A nanobody against a DUF4440 domain protein

The binder, a 119-residue nanobody, covers a largely nonpolar surface where a helix, strands and loops meet on a DUF4440 domain-containing protein from the Rhodococcus erythropolis group. All structures here are models, and every gain or loss of binding is calculated rather than measured.

Target sequence: MTHARTPADLHRLFGGALERRDLEALISLFDDEAVLDMGGELVSGQDNLRDALSAYLALDLTMEISTRSVHESGGIALLAAEWKSAPRTNPSLISEGVSVEVARRQPDGRWLFLVDVPSFGAN

Starting nanobody: QVQLVESGGGLVQAGGSLRLSCAASGYTKSLLEMGWYRQAPGKERELVAGIFLIFGMKYYADSVKGRFTISRDNAKNTVYLQMNSLKPEDTAVYYCAASKSFSSEEDYWGQGTQVTVSS

In silico complex, binder last:
Amino acid sequence: MTHARTPADLHRLFGGALERRDLEALISLFDDEAVLDMGGELVSGQDNLRDALSAYLALDLTMEISTRSVHESGGIALLAAEWKSAPRTNPSLISEGVSVEVARRQPDGRWLFLVDVPSFGAN
Amino acid sequence: QVQLVESGGGLVQAGGSLRLSCAASGYTKSLLEMGWYRQAPGKERELVAGIFLIFGMKYYADSVKGRFTISRDNAKNTVYLQMNSLKPEDTAVYYCAASKSFSSEEDYWGQGTQVTVSS
């Protein structure tokens, strides 16, 4: 299994796992204590996160992700990415936005998402 | 099984603002998206803006991008359309719509609310 060696690897690995529709790979990128913002509602706990990511995969969306910035201090990183997404069944419904994430380095040196806000500023 | 009720339409001067609301009730847990369409006299209904209810992803027609903002209140199953810098060509009946899929057809429609922008 490929692991994130730098914070920015997380965006690349996330995009790849989405393209493969690989739920286990997606969940593996998240810290045990991770919190995901689902349009203003916070999801925490591995079972809840798995349900949310599974529901996301069921939407069958395309995803283009490009890292905008990474700011790292110690074992914490703040990430931002620009993304564009559309349902495969209706590619004219193009969404785009900016995600912001906090990532945390693990004792084994891997980076994992700790806080994920996929649509930052979207309210 | 889902009811959509719009409010907030009215008459406004060009350059002004209006905020539309759409409240959803019934079996709303199955909805994947909600949005706004509009239809001016003699024209076909067109998409204005929409929001994917999972993850809050938003999409806009080019004609309104930068002027209109869609948002939602998760606690109330309510979607808003903030319309700024209104132009006479924005005059239309605005419909709230919602769907359980991303097909080209919406599953549920509201009754519509009139927005009139005078020059």

Residues are numbered sequentially along each chain, without an antibody numbering scheme. At the outset, CDR2 supplies most of the contacts, from the target's Met38 and Tyr56 across to its Trp83 and Leu93, while Phe102 of CDR3 touches the target's Leu59 and Pro87. The starting nanobody is the first lead, and each design is made from and compared with the current lead.

1. With F52Y/M57L in CDR2, computed binding goes down. In the lead, Phe52 rests against target Leu61 and Pro87, and Met57 against target Leu61, Trp83 and Ser95. The variant cannot be placed reliably, so neither the added hydroxyl nor the branched leucine can be singled out.

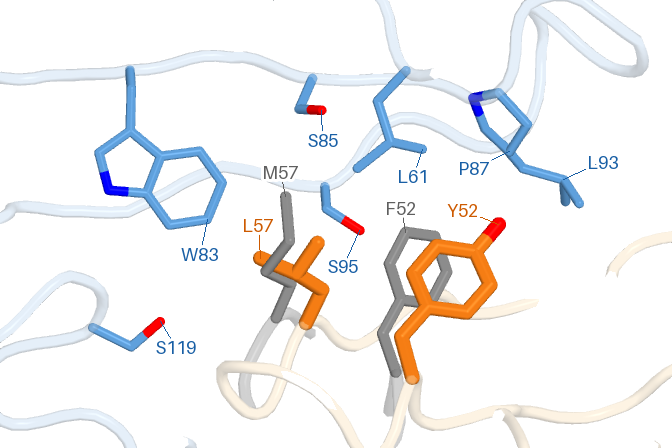
F52Y/M57L near target Leu61, Trp83 and Pro87, with old side chains gray, new ones orange and target residues blue. In every panel, a dashed line is a polar contact in that particular model; the description keeps to bonds found in a majority of the models.

2. F55V/F102Y/S103Y is disfavored by the calculation. Valine shrinks the lead's Phe55, which spans target Leu36, Met38, Tyr56 and Pro118, while the tyrosines add polarity and bulk to CDR3. No dependable pose emerges to show which change matters.

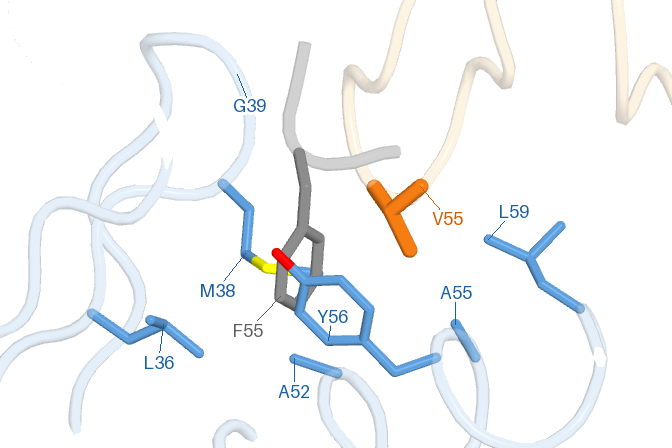
F55V beside target Leu36, Met38 and Tyr56.

3. Under F102D, the modelled interface deteriorates sharply. The binder's aromatic ring against target Leu59 and Pro87 gives way to a short carboxylate. The new pose is uncertain, but losing nonpolar cover and bringing a charge to this patch are both plausible costs.

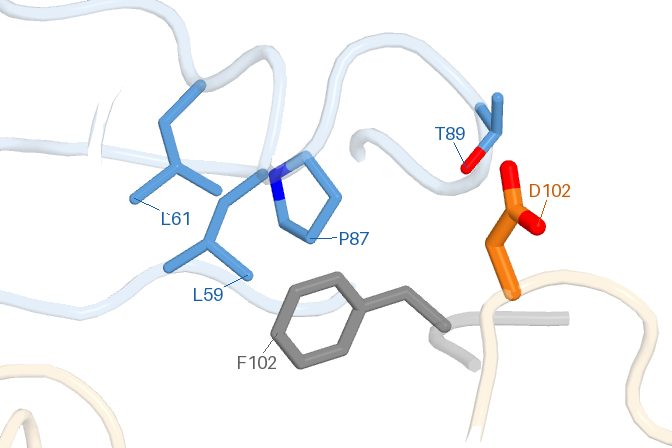
F102D laid onto the lead's pose, near target Leu59 and Pro87.

4. Computed binding goes down for M57L/F102Y/S103Y. The replacements alter the lead's contacts around target Trp83 and Leu59, along with a serine that has no steady partner. Without a trustworthy placement, contacts cannot explain the loss.

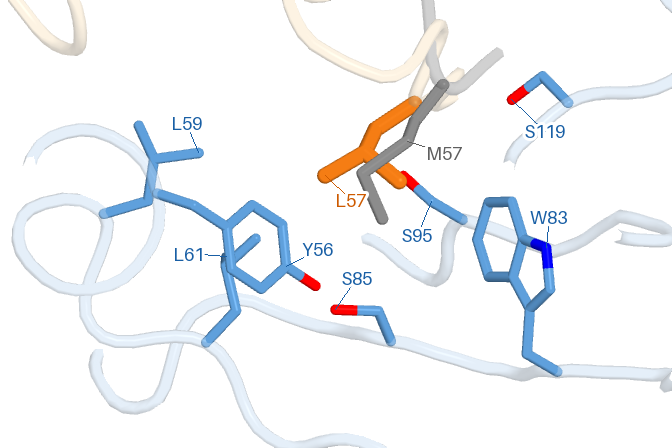
M57L among target Leu61, Trp83 and Ser95.

5. With F55V/K58G/F102Y, the modelled interface improves, and this becomes the current lead. Val55 keeps target Met38 and Tyr56 and adds Ala55, giving up Leu36, Pro118 and a backbone hydrogen bond to Ser119. Where Lys58 only grazed the target, Gly58 makes a backbone hydrogen bond to its Ser95. Tyr102 retains target Leu59 but not Pro87. Elsewhere, the binder's Phe52 gains target Leu59 and Leu93 and its Arg72 bonds to the backbone of target Met38, while its Leu32 and Asn74 each lose a contact. Design 2 shares two of these replacements, hinting that glycine helps CDR2 approach the target strand, but that design also carries S103Y, so the credit remains shared.

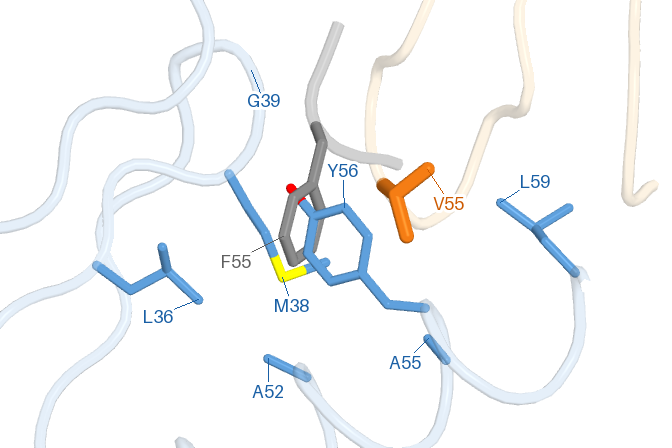
F55V near target Met38, Ala55 and Tyr56.

6. M57L alone is favored by the calculation and is carried forward. The binder's leucine meets the same target residues as methionine: Leu61, Trp83 and Ser95. The contacts therefore do not explain the gain, though a less flexible side chain may fit at lower cost. Its presence in designs 1 and 4 shows how a combination can obscure a useful replacement.

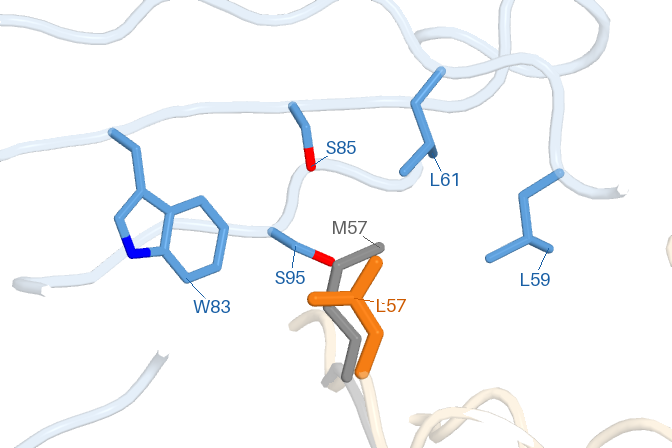
M57L facing target Leu61, Trp83 and Ser95.

7. Y102R sends computed binding steeply down. The binder's arginine still touches target Leu59 and adds a hydrogen bond to its backbone, and the binder's Val55 also reaches that leucine. The extra contacts do not compensate. Together with design 3, this suggests that the site suits a neutral ring better than either charge.

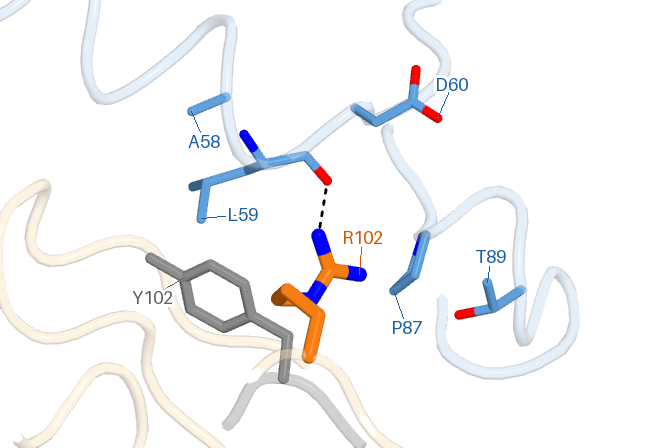
Y102R beside target Ala58, Leu59 and Asp60.

8. G56L/Y102W/S104N is strongly disfavored. The lead's Gly56 and Ser104 only brush target Gly39 and Asn90, respectively, and its Tyr102 lies against target Leu59. All three side chains grow, so crowding is possible, but the pose is too uncertain to tell.

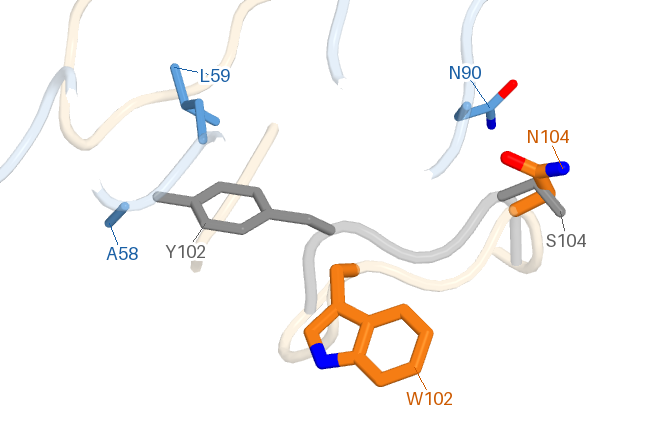
Y102W/S104N laid onto the lead's pose, near target Ala58, Leu59 and Asn90.

9. The modelled interface deteriorates greatly with L57Q/G58D/Y59V. The binder now offers an amide toward target Trp83, a charge where glycine bonds to target Ser95, and a smaller side chain toward target Leu93 and Ile94. Any of these could hurt, and the calculation finds no convincing arrangement.

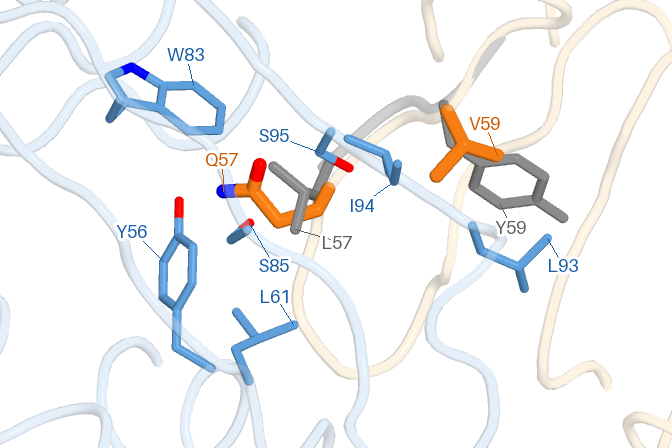
L57Q/Y59V laid onto the lead's pose, near target Trp83, Leu93 and Ile94.

10. For F52L/V55F, computed binding goes down by a wide margin, and the binder's position becomes unclear. It loses the ring that meets target Leu59 and Pro87 and regains a ring where valine meets target Met38, Ala55 and Tyr56. Both replacements remain hydrophobic, which suggests that shape matters too.

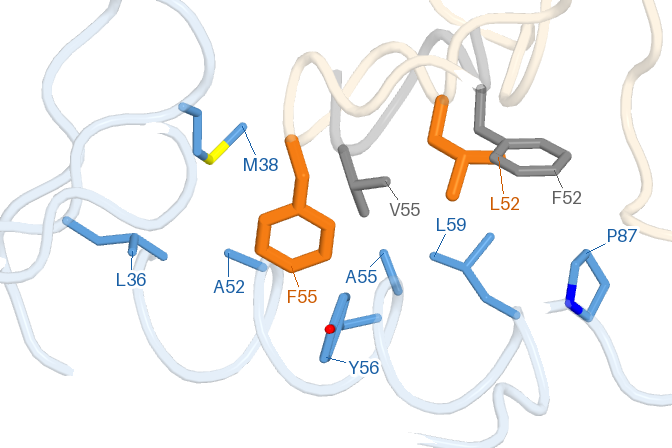
V55F/F52L near target Met38, Tyr56, Leu59 and Pro87.

11. V55Y/L57Q/G58H is heavily disfavored by the calculation. It enlarges the lead's valine beside target Met38 and glycine beside target Ser95, and makes its leucine polar. No reliable complex results. Glutamine also features in design 9, but is isolated in neither.

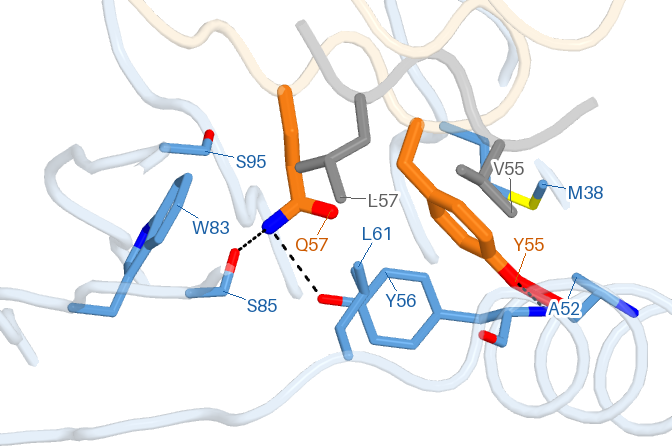
V55Y/L57Q near target Met38, Tyr56 and Trp83.

12. F52Y/I54K raises computed binding and gives a new lead. Tyr52 keeps target Leu59 but loses Pro87. Lys54 settles against target Ala55, presumably through its hydrocarbon stem, whereas isoleucine only skimmed that residue and Met38. Their contributions cannot be separated, although F52Y, also part of design 1, is evidently acceptable in this setting.

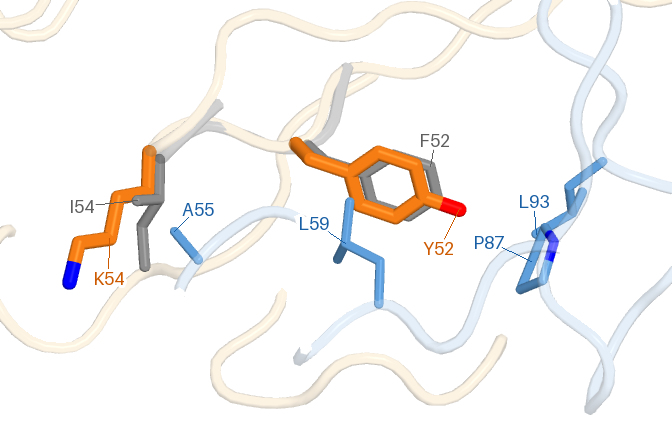
F52Y/I54K beside target Ala55, Leu59 and Pro87.

13. With L57A, the modelled interface deteriorates severely, leaving no well-defined pose. In the current lead, Leu57 contacts target Trp83 and Ser95. A lone methyl group probably leaves that space underfilled.

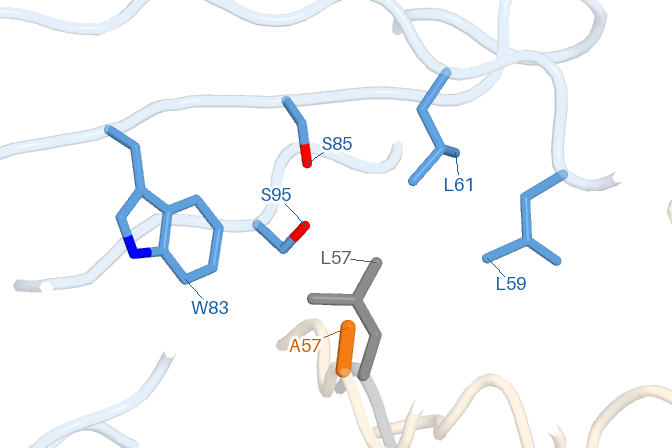
L57A facing target Leu61, Trp83 and Ser95.

14. L57W drives computed binding far down. The binder's tryptophan keeps target Trp83 and Ser95 and adds Tyr56, Leu61, Met63 and Ser85, while the binder's Val55 gains target Leu59. However, framework Arg72 loses its contact and salt bridge with target Glu41. The large ring may shift the binder at the expense of the rest of the interface.

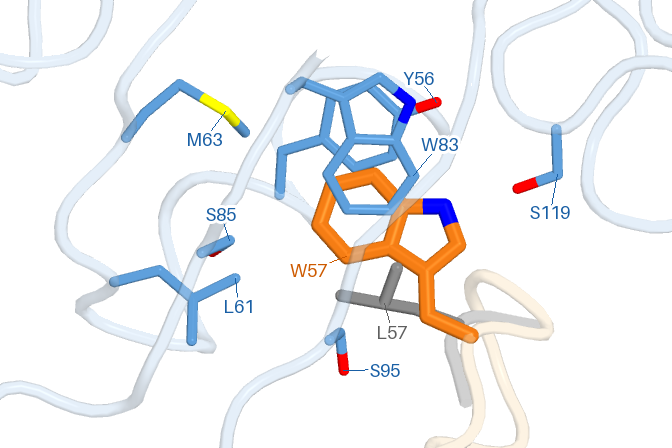
L57W among target Tyr56, Leu61, Met63 and Trp83.

15. The calculation strongly disfavors Y52D/K54N. Short polar groups replace the binder's ring against target Leu59 and its long chain against target Ala55. Loss of nonpolar contact with the helix is a reasonable inference, though the variant has no settled placement.

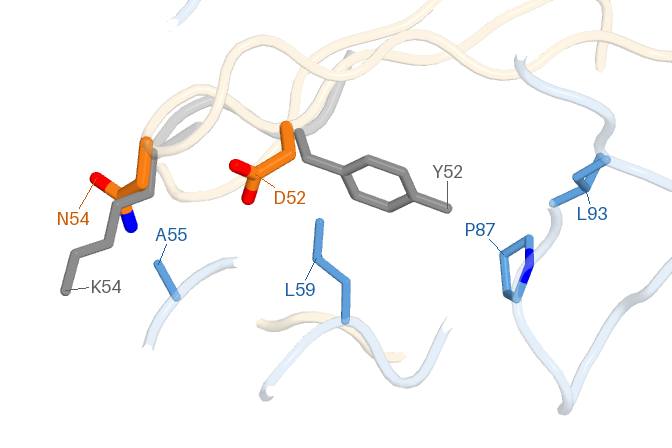
Y52D/K54N near target Ala55 and Leu59.

16. With E33M/S103Y, the modelled interface improves, and both replacements are kept. Neither original residue has a steady target contact. Met33 of CDR1 only grazes target Leu93, whereas Tyr103 hydrogen bonds to the backbone of target Leu59 and lies against Leu59, Pro87, Asn90 and Leu93. The contacts point to the tyrosine, but removing the glutamate's charge may also help, and S103Y accompanies losses in designs 2 and 4.

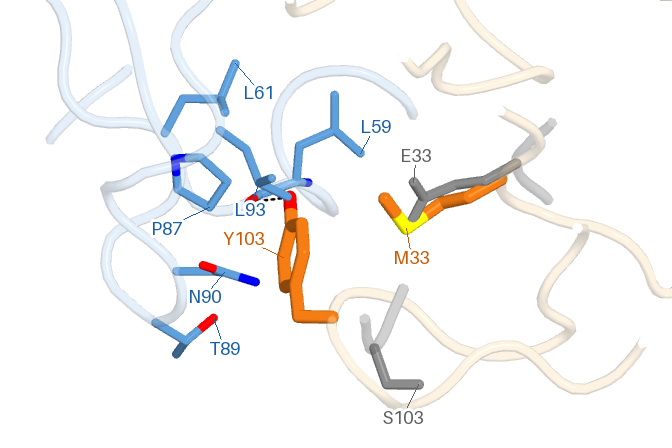
S103Y/E33M near target Leu59, Pro87, Asn90 and Leu93.

Design 16 is the best overall, with a confidently modelled interface and predicted binding far above the start. It carries E33M/F52Y/I54K/F55V/M57L/K58G/F102Y/S103Y.

Final nanobody: QVQLVESGGGLVQAGGSLRLSCAASGYTKSLLMMGWYRQAPGKERELVAGIYLKVGLGYYADSVKGRFTISRDNAKNTVYLQMNSLKPEDTAVYYCAASKSYYSEEDYWGQGTQVTVSS

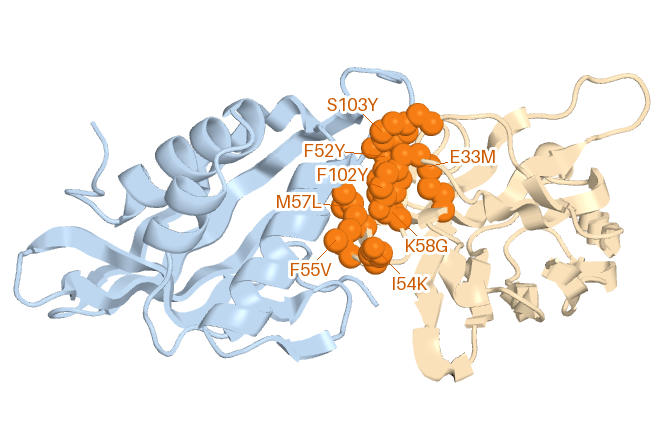
The final complex, with the target pale blue, the binder pale orange and side chains that differ from the start as orange spheres.

The predictions favor a binder that surrounds target Leu59 with neutral aromatic rings, here Tyr52, Tyr102 and Tyr103, the last also reaching the target's Pro87 to Leu93 loop. Binder position 57 is best served by a medium aliphatic side chain, leucine, against target Trp83 and Ser95. The favored designs also place a compact valine at 55 against target Met38, Ala55 and Tyr56, and glycine at 58 bonded to target Ser95, though neither is tested alone. The binder's Tyr59 covers target Leu93 and Ile94, and its Tyr60 pairs backbones with that isoleucine. Framework Lys65 and Arg72 form salt bridges with target Glu96 and Glu41, respectively. The calculations argue against charge at binder position 102 and against very small or very large residues at 57. Less certainly, they discourage giving up the ring at 52, adding bulk at 55, 56 or 58, and making 57 polar.